Scientist: The target is an Apple domain-containing protein from Adineta steineri, and the binder is an 81-residue minibinder.

Target sequence: MYYLCANNFIIENGQLFNNFKYQCYSDSSLIAQIFVRSNILCAAECINNPNCRTTTHNKLNQSCLMYTEFSTIGQLISNNNTVIFESQVPRSCANWTVQNNVDYPGDDIAELVGLTLNECRQWCNLTVNCVGFSYSNGTPPTKCWMKKVINFVNFINSTDVLFYRCY

Starting binder: MSKRPLTLEERIEVLKIIAKALGFELTVTVDEEKKKVNLVIYNPKSGKRLSISIKKDFFLNQPLNPKFFKKVAKELYKILK

Predicted structure:
Amino acid sequence: MYYLCANNFIIENGQLFNNFKYQCYSDSSLIAQIFVRSNILCAAECINNPNCRTTTHNKLNQSCLMYTEFSTIGQLISNNNTVIFESQVPRSCANWTVQNNVDYPGDDIAELVGLTLNECRQWCNLTVNCVGFSYSNGTPPTKCWMKKVINFVNFINSTDVLFYRCY
Amino acid sequence: MSKRPLTLEERIEVLKIIAKALGFELTVTVDEEKKKVNLVIYNPKSGKRLSISIKKDFFLNQPLNPKFFKKVAKELYKILK
Repeated sequence: MYYLCANNFIIENGQLFNNFKYQCYSDSSLIAQIFVRSNILCAAECINNPNCRTTTHNKLNQSCLMYTEFSTIGQLISNNNTVIFESQVPRSCANWTVQNNVDYPGDDIAELVGLTLNECRQWCNLTVNCVGFSYSNGTPPTKCWMKKVINFVNFINSTDVLFYRCY
Repeated sequence: MSKRPLTLEERIEVLKIIAKALGFELTVTVDEEKKKVNLVIYNPKSGKRLSISIKKDFFLNQPLNPKFFKKVAKELYKILK
């Protein structure tokens, strides 16, 4: 009974990737290592931690690694003894980088017109899987674009654009 | 207890209920060629407008829980009040 209820809670709040471990892009994204008996408990700890977005649970040593990064930022590496959980609970981003006059054009989650910079940031925090956004303030109306993934090879110089990335 | 994903129409109806509760006007257009859902939310009292063009698959895959919808309503109110 508790295991069925726990599984529904996990599925409602995220996604499991069996037989993968998460390799982070930035070492500073590692929040914590805890030890729990199951991947479901590891996922539950992530759901209850406001900064956690991605975990790796290792069934051999019961390690639960928790990261601030969404799984699309780093790499998913095949591993028979590990499970990734990616939280889909909307969260405030703990850390932002900003690049001035930079954009990475691509297939965006959404385009929003009529928001201030701070409103775009809050909308990204509200948007599940938003890893960053670009914001254009040159010619009204102001626009921002929510990113699920950042294709770094698509770098362009873009006048009056700020690119924000959650890490 | 299992639950099914809400359909496109059901999700649009939830947003219409939220907009109406806030005193806002919601216009929805579905662009099947580009696979986008276009939302325009307008507050006639403030004259403020928010336009959103979101990929259809992302719109359909948003969380199905009341906490998420409550957060959406709070942000819309802050933006458009």

Where does the binder sit?

Colleague: Against a target strand and a neighbouring helix. Every structure and binding outcome here is computed, not measured. The binder's third strand pairs with target I109, E111 and V113 through backbone hydrogen bonds, while its third helix rests on target L115, E119, W123 and L126. Each trial is compared with the reference, the best design so far.

Scientist: Do the binder edits S51→G and Q62→N strengthen or weaken the complex?

Colleague: They are predicted to weaken it greatly. S51 makes a backbone hydrogen bond to target V113, and loop residue Q62 has no lasting contact. The variant cannot be placed reliably. Glycine's flexibility may loosen the pairing strand, though either edit could be responsible.

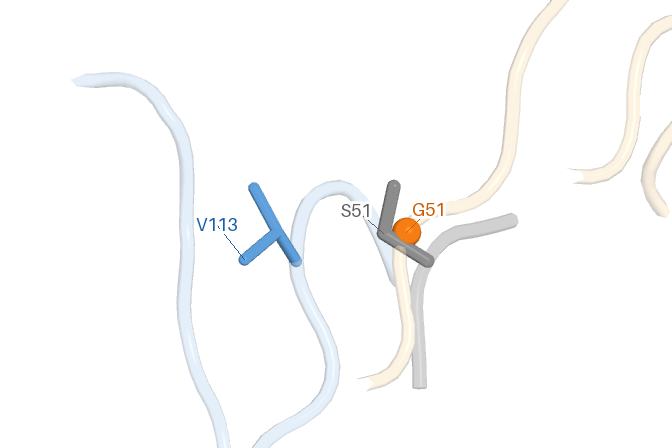
S51→G beside target V113, with the old side chain gray, the new one orange and the target blue. Throughout, dashed lines are the polar contacts of just the one model drawn; the text counts only contacts that most of the models share.

Scientist: Rate S53→Y with F68→L and K71→G.

Colleague: Harmful, by prediction. In the reference, S53 pairs with target E111, while on the third helix K71 rests on target L126 and F68 grazes it. No dependable pose emerges. Glycine removes a contacting side chain and may also destabilize the helix.

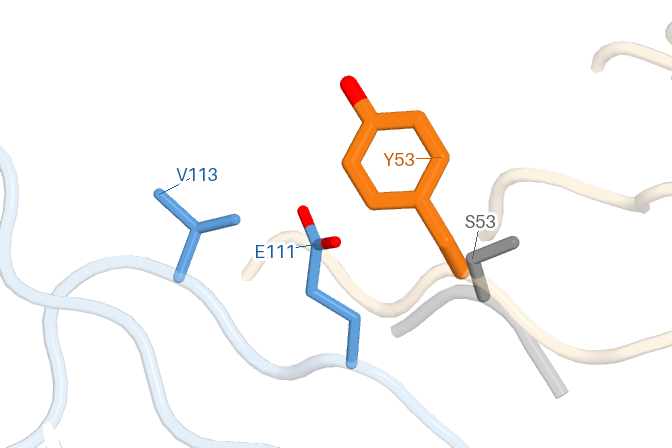
S53→Y with target E111 and V113.

Scientist: How does S51→T with F68→Y compare with the reference?

Colleague: It is predicted to outperform it, and both edits carry forward. T51 keeps the backbone bond to target V113, and Y68 still only grazes target L126. Elsewhere, binder Q62 gains a hydrogen bond to the backbone of target V128. Threonine's branched side chain favors strands, which may help, but neither edit is isolated.

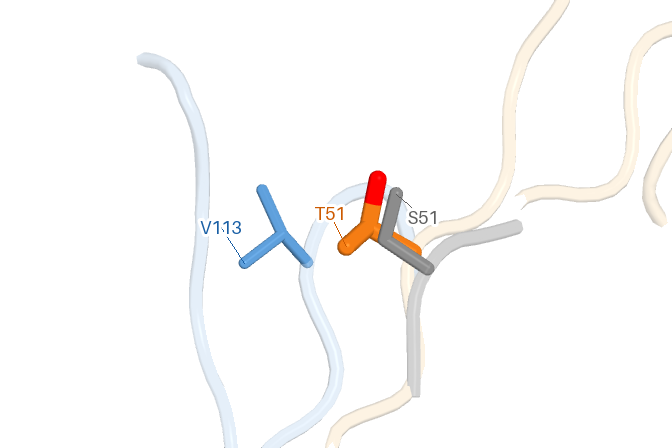
S51→T beside target V113.

Scientist: Is L39→Q with L64→M an improvement?

Colleague: Yes, a predicted improvement, and it becomes the reference. Neither position, in the second strand and a loop respectively, holds a target contact before or after. Elsewhere, binder Y68 reaches target P90, binder E75 reaches target Q122, and binder K55 trades its salt bridge with target D107 for a hydrogen bond to the D108 backbone. Binder L50 leaves target L112. The effect looks indirect, and the contacts don't settle its cause.

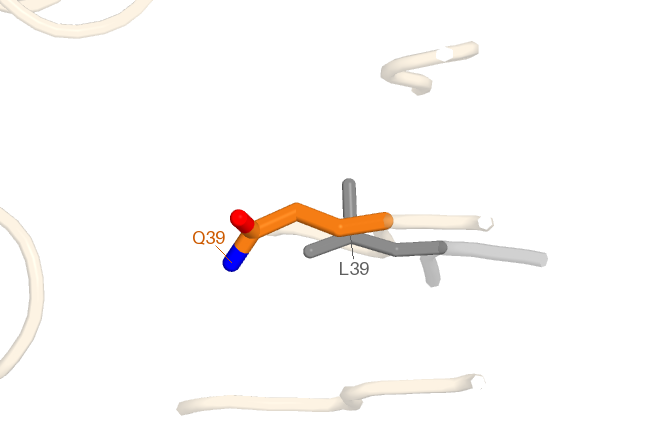
L39→Q, with no target residue near enough to draw.

Scientist: With Y68→K, V72→S and L76→Y, is binding tighter or looser?

Colleague: Much looser, the prediction says. All three lie on the third helix: Y68 meets target P90, V72 brushes target W123 and L126, and L76 leans on W123. The variant's placement is uncertain. Added polarity may suit this greasy patch poorly, and tyrosine at 76 may crowd it.

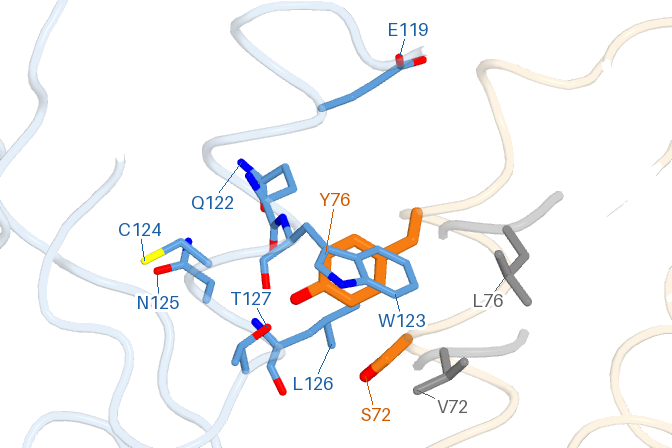
L76→Y and V72→S overlaid on the reference pose, near target Q122, W123 and L126.

Scientist: Would L50→R, F58→D and E75→K be a gain or a loss?

Colleague: A large predicted loss. In the reference, strand residue L50 covers target L115, F58 in the second helix covers target I109 and K148, and E75 lies against target Q122, W123 and L126. No reliable pose remains. Putting charges in place of hydrophobic contacts is plausibly costly, and the charge reversal may contribute.

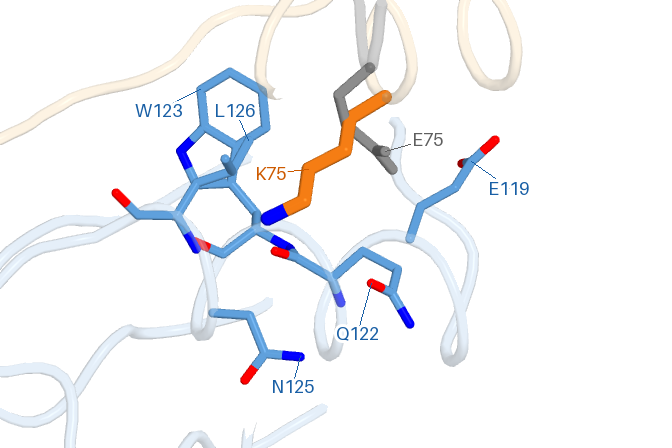
E75→K overlaid on the reference pose, near target Q122, W123 and L126.

Scientist: Do F58→I, N65→D and E75→L strengthen or weaken the complex?

Colleague: They strengthen the modelled complex, and all three carry forward. I58 keeps target I109 but gives up K148, and loop position 65 still has no stable contact. L75 keeps target Q122 and W123 but leaves L126, which binder V72 and Y68 now cover, Y68 having left target P90. Binder K55 takes over from I54 in packing against target I109 and loses its bond to D108. Leucine probably suits the tryptophan ring better than charged glutamate does, though the credit cannot be assigned to one edit.

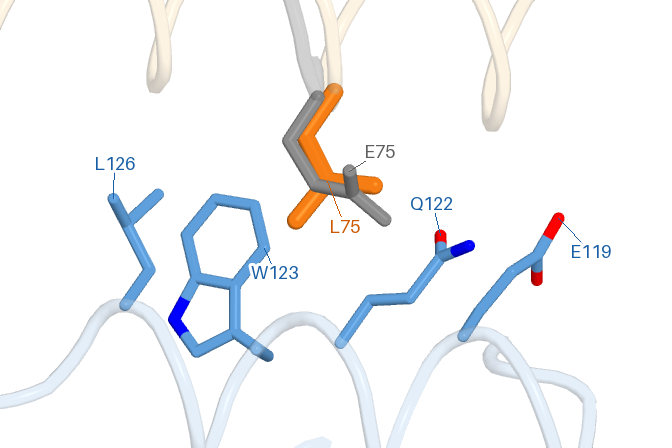
E75→L with target E119, Q122, W123 and L126.

Scientist: Rate Y68→L with L75→N.

Colleague: Very harmful, as computed. Y68 rests on target L126, whereas L68 only skims it and P90. N75 meets L126 instead of target Q122 and W123, and binder Q62 loses its hold on target T127 and V128. A small polar amide is probably a poor cover for tryptophan, and losing tyrosine's reach may matter too.

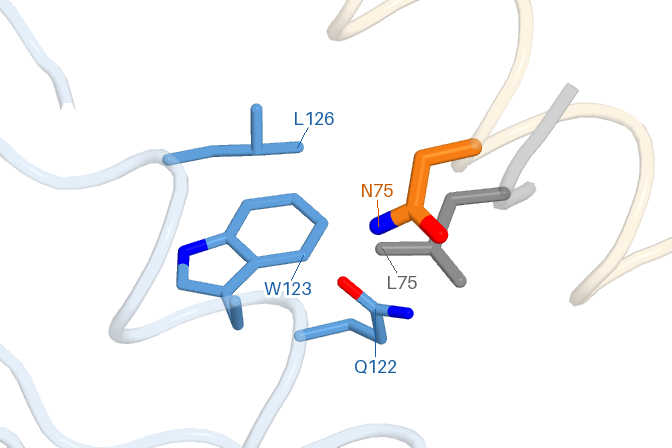
L75→N with target Q122, W123 and L126.

Scientist: Evaluate K55→M with K71→N against the reference.

Colleague: It is expected to roughly match the reference, which stays. M55 retains both the backbone bond and the packing with target I109, suggesting that lysine's charge is dispensable here. N71 barely reaches target L126 and binder V72 leaves it, while binder I58 picks up target N129.

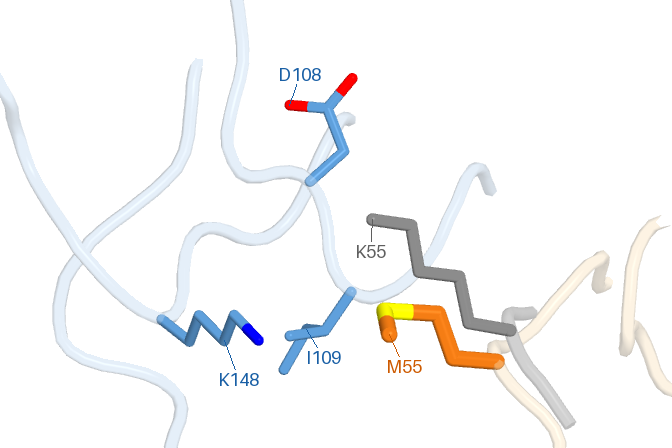
K55→M with target D108, I109 and K148.

Scientist: Does S53→K with Q62→V improve binding?

Colleague: No, it is a large predicted regression. K53 keeps the backbone bond to target E111 and adds packing and a salt bridge. But V62 loses glutamine's contact with target T127 and its hydrogen bond to V128, which valine's side chain cannot make. Binder K55 also unpairs from target I109, and binder Y68 leaves target L126. Those losses seem to outweigh the new charge pair.

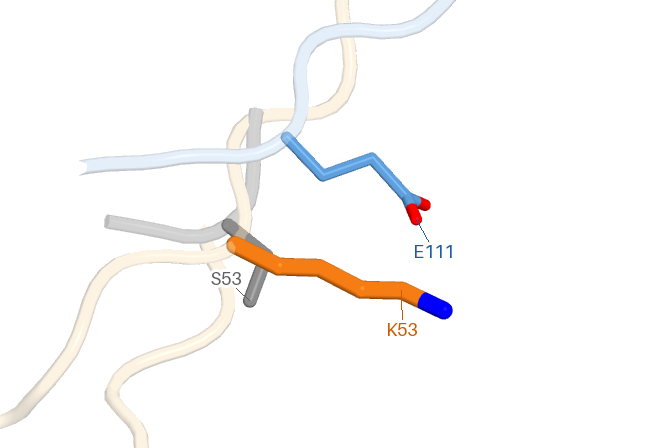
S53→K beside target E111.

Scientist: Does the variant with I52→V and S53→A bind more tightly or more loosely?

Colleague: Neither; predicted binding is about the same, so the reference stands. The shorter V52 keeps target L112 but loses W123, which binder L50 now touches, perhaps compensating. A53 still pairs with target E111, since a backbone bond needs no serine hydroxyl.

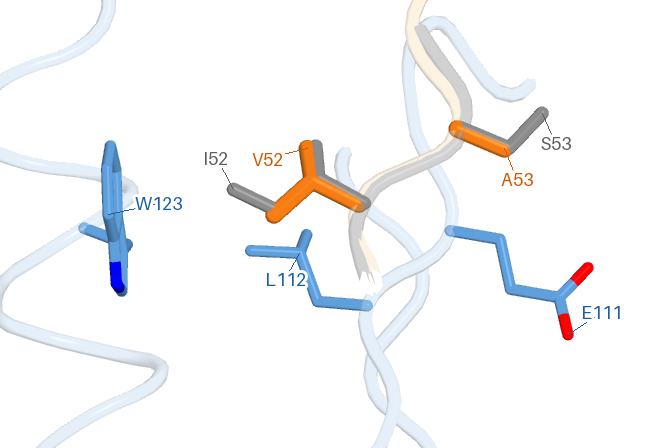
I52→V and S53→A with target E111, L112 and W123.

Scientist: Would K71→Y with I79→E be a gain or a loss?

Colleague: A heavy loss in predicted binding. K71 lies on target L126, and I79, late in the third helix, nestles among target L115, E119 and W123. The variant has no trustworthy pose. Glutamate would bring a charge to hydrophobic neighbours and could repel E119, though the tyrosine may share the blame.

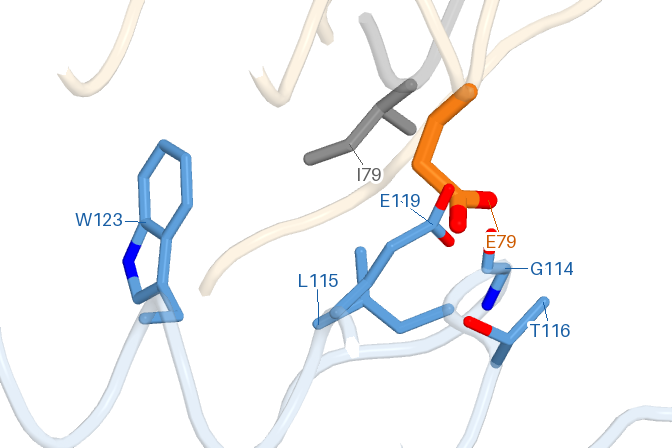
I79→E overlaid on the reference pose, near target L115, E119 and W123.

Scientist: Do I52→M and L75→H strengthen or weaken the complex?

Colleague: They weaken it sharply in the prediction. Yet M52 still meets target L112 and W123, and H75 keeps target Q122 and W123 while adding L126. The contacts don't explain the drop. Histidine's polarity or methionine's flexibility might.

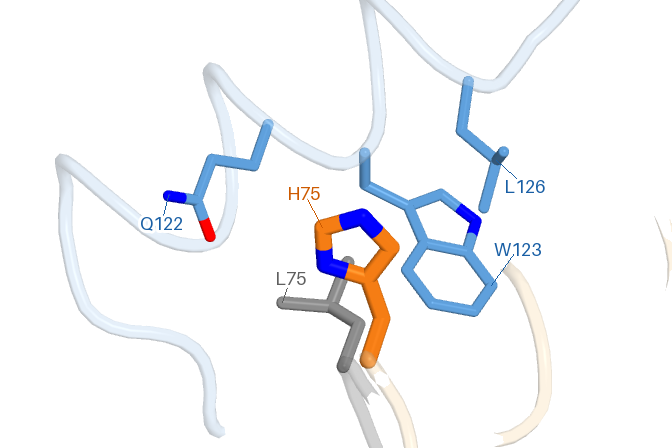
L75→H with target Q122, W123 and L126.

Scientist: Rate L50→Y with Y68→K and L76→Q.

Colleague: Very harmful to expected binding. Y50 extends from target L115 to G114 and W123, while K68 swaps packing on target L126 for a bond to its backbone. Q76 loses W123, as does binder I79, and binder V72 loses L126. The third helix appears to shed hydrophobic contact that the larger strand residue cannot replace.

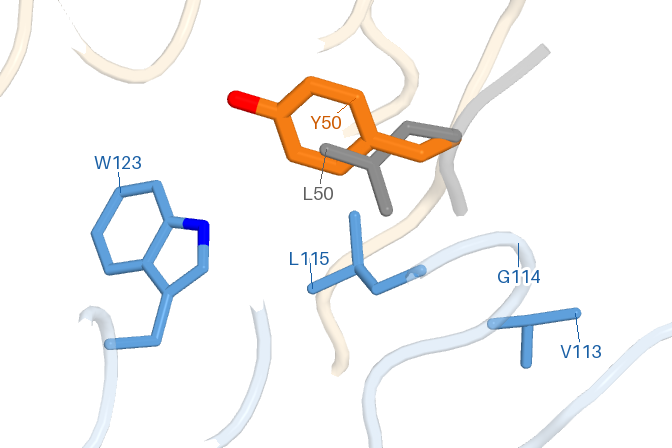
L50→Y with target V113, G114, L115 and W123.

Scientist: How does I58→L with I79→Y compare?

Colleague: It is predicted to fall far short of the reference. There, I58 touches target I109 and I79 fits among target L115, E119 and W123. The variant cannot be positioned with confidence. Tyrosine may be too bulky for that space, but the changed branching at 58 could also count.

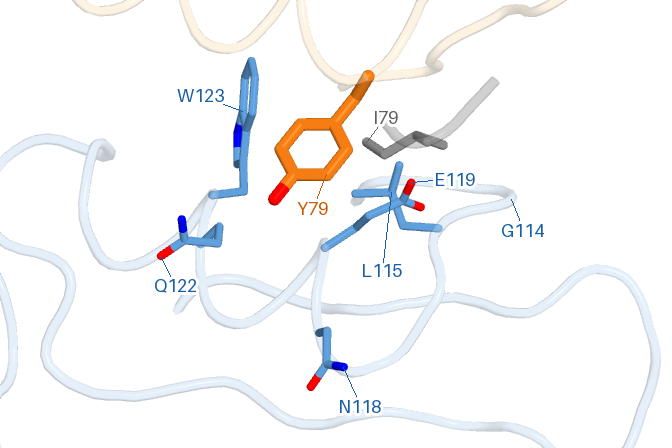
I79→Y overlaid on the reference pose, near target L115, E119 and W123.

Scientist: Is L50→R with T51→S an improvement?

Colleague: No, a predicted regression. R50 keeps target L115, packs against G114, bonds to its backbone and forms a salt bridge with target E119. S51 stays paired with target V113 and adds packing there, while binder V72 loses target L126. The new bonds may not repay the cost of stripping water from arginine, or serine may support the strand less well.

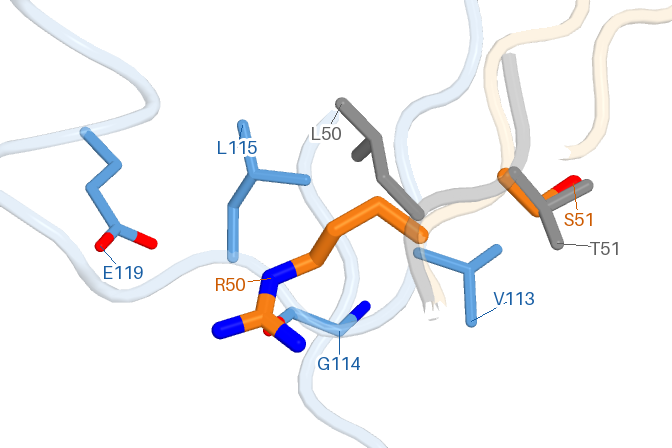
L50→R and T51→S with target V113, G114, L115 and E119.

Scientist: With L50→W and I54→L, is binding tighter or looser?

Colleague: Far looser, as modelled. W50 keeps target L115 and adds L112, W123 and a bond to the V113 backbone, while L54 stays on target A110. However, binder T51 unpairs from V113. Binder Q62 and P63 lose their packing on target T127 and V128, although binder Q62 and Y68 gain bonds to the target's L126 backbone. The large ring may disturb the strand pairing, and leucine favors strands less than isoleucine does.

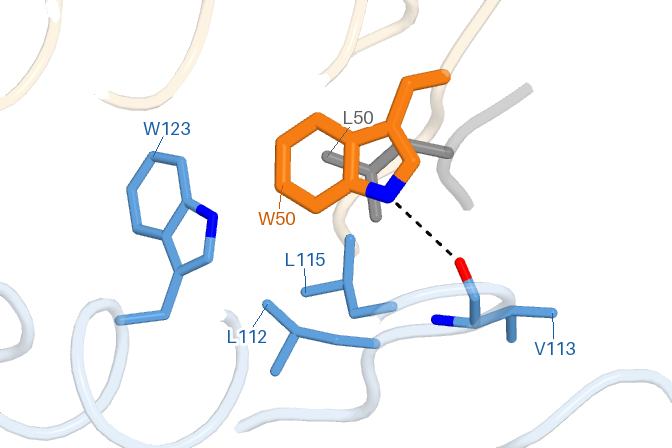
L50→W with target L112, V113, L115 and W123.

Scientist: Which design is best overall?

Colleague: The one carrying L39→Q, S51→T, F58→I, L64→M, N65→D, F68→Y and E75→L. Its predicted binding is far better than the starting binder's, and its interface is modelled with confidence.

Final binder: MSKRPLTLEERIEVLKIIAKALGFELTVTVDEEKKKVNQVIYNPKSGKRLTISIKKDIFLNQPMDPKYFKKVAKLLYKILK

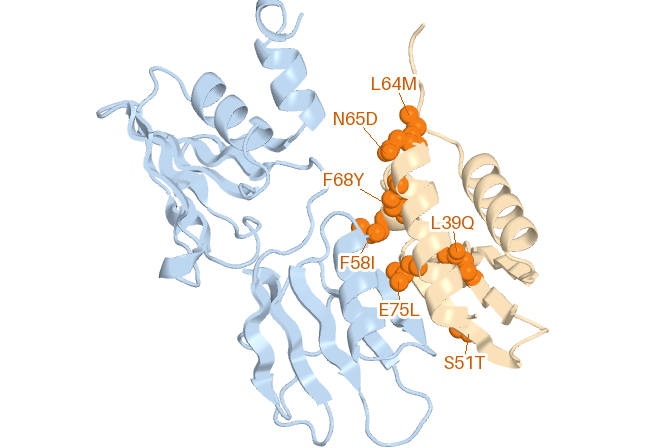
The whole final complex, with the target pale blue, the binder pale orange and side chains that differ from the start as orange spheres.

Scientist: What does this target want from a binder?

Colleague: The predictions favor a binder strand whose backbone at 51, 53 and 55 pairs with target V113, E111 and I109. Threonine appears to suit 51, while alanine at 53 and methionine at 55 seem tolerated. Medium-sized hydrophobic residues at binder 50, 52, 54 and 58 cover target L115, L112, A110 and I109, respectively.

They also favor a hydrophobic face on the binder's third helix: leucines at 75 and 76 and isoleucine at 79 around target W123, with Y68 and V72 on target L126. In the binder's loop, glutamine at 62 supplies a hydrogen bond to the backbone of target V128, and P63 rests against that residue.

Since the edits come in groups, the warnings are inferences. The predictions disfavor glycine in the pairing strand or contacting helix, polar or charged residues at 75, 76 and 79, and large aromatic rings at 50, 76 and 79. Extra contacts, even salt bridges, do not appear to make up for lost strand pairing or hydrophobic packing.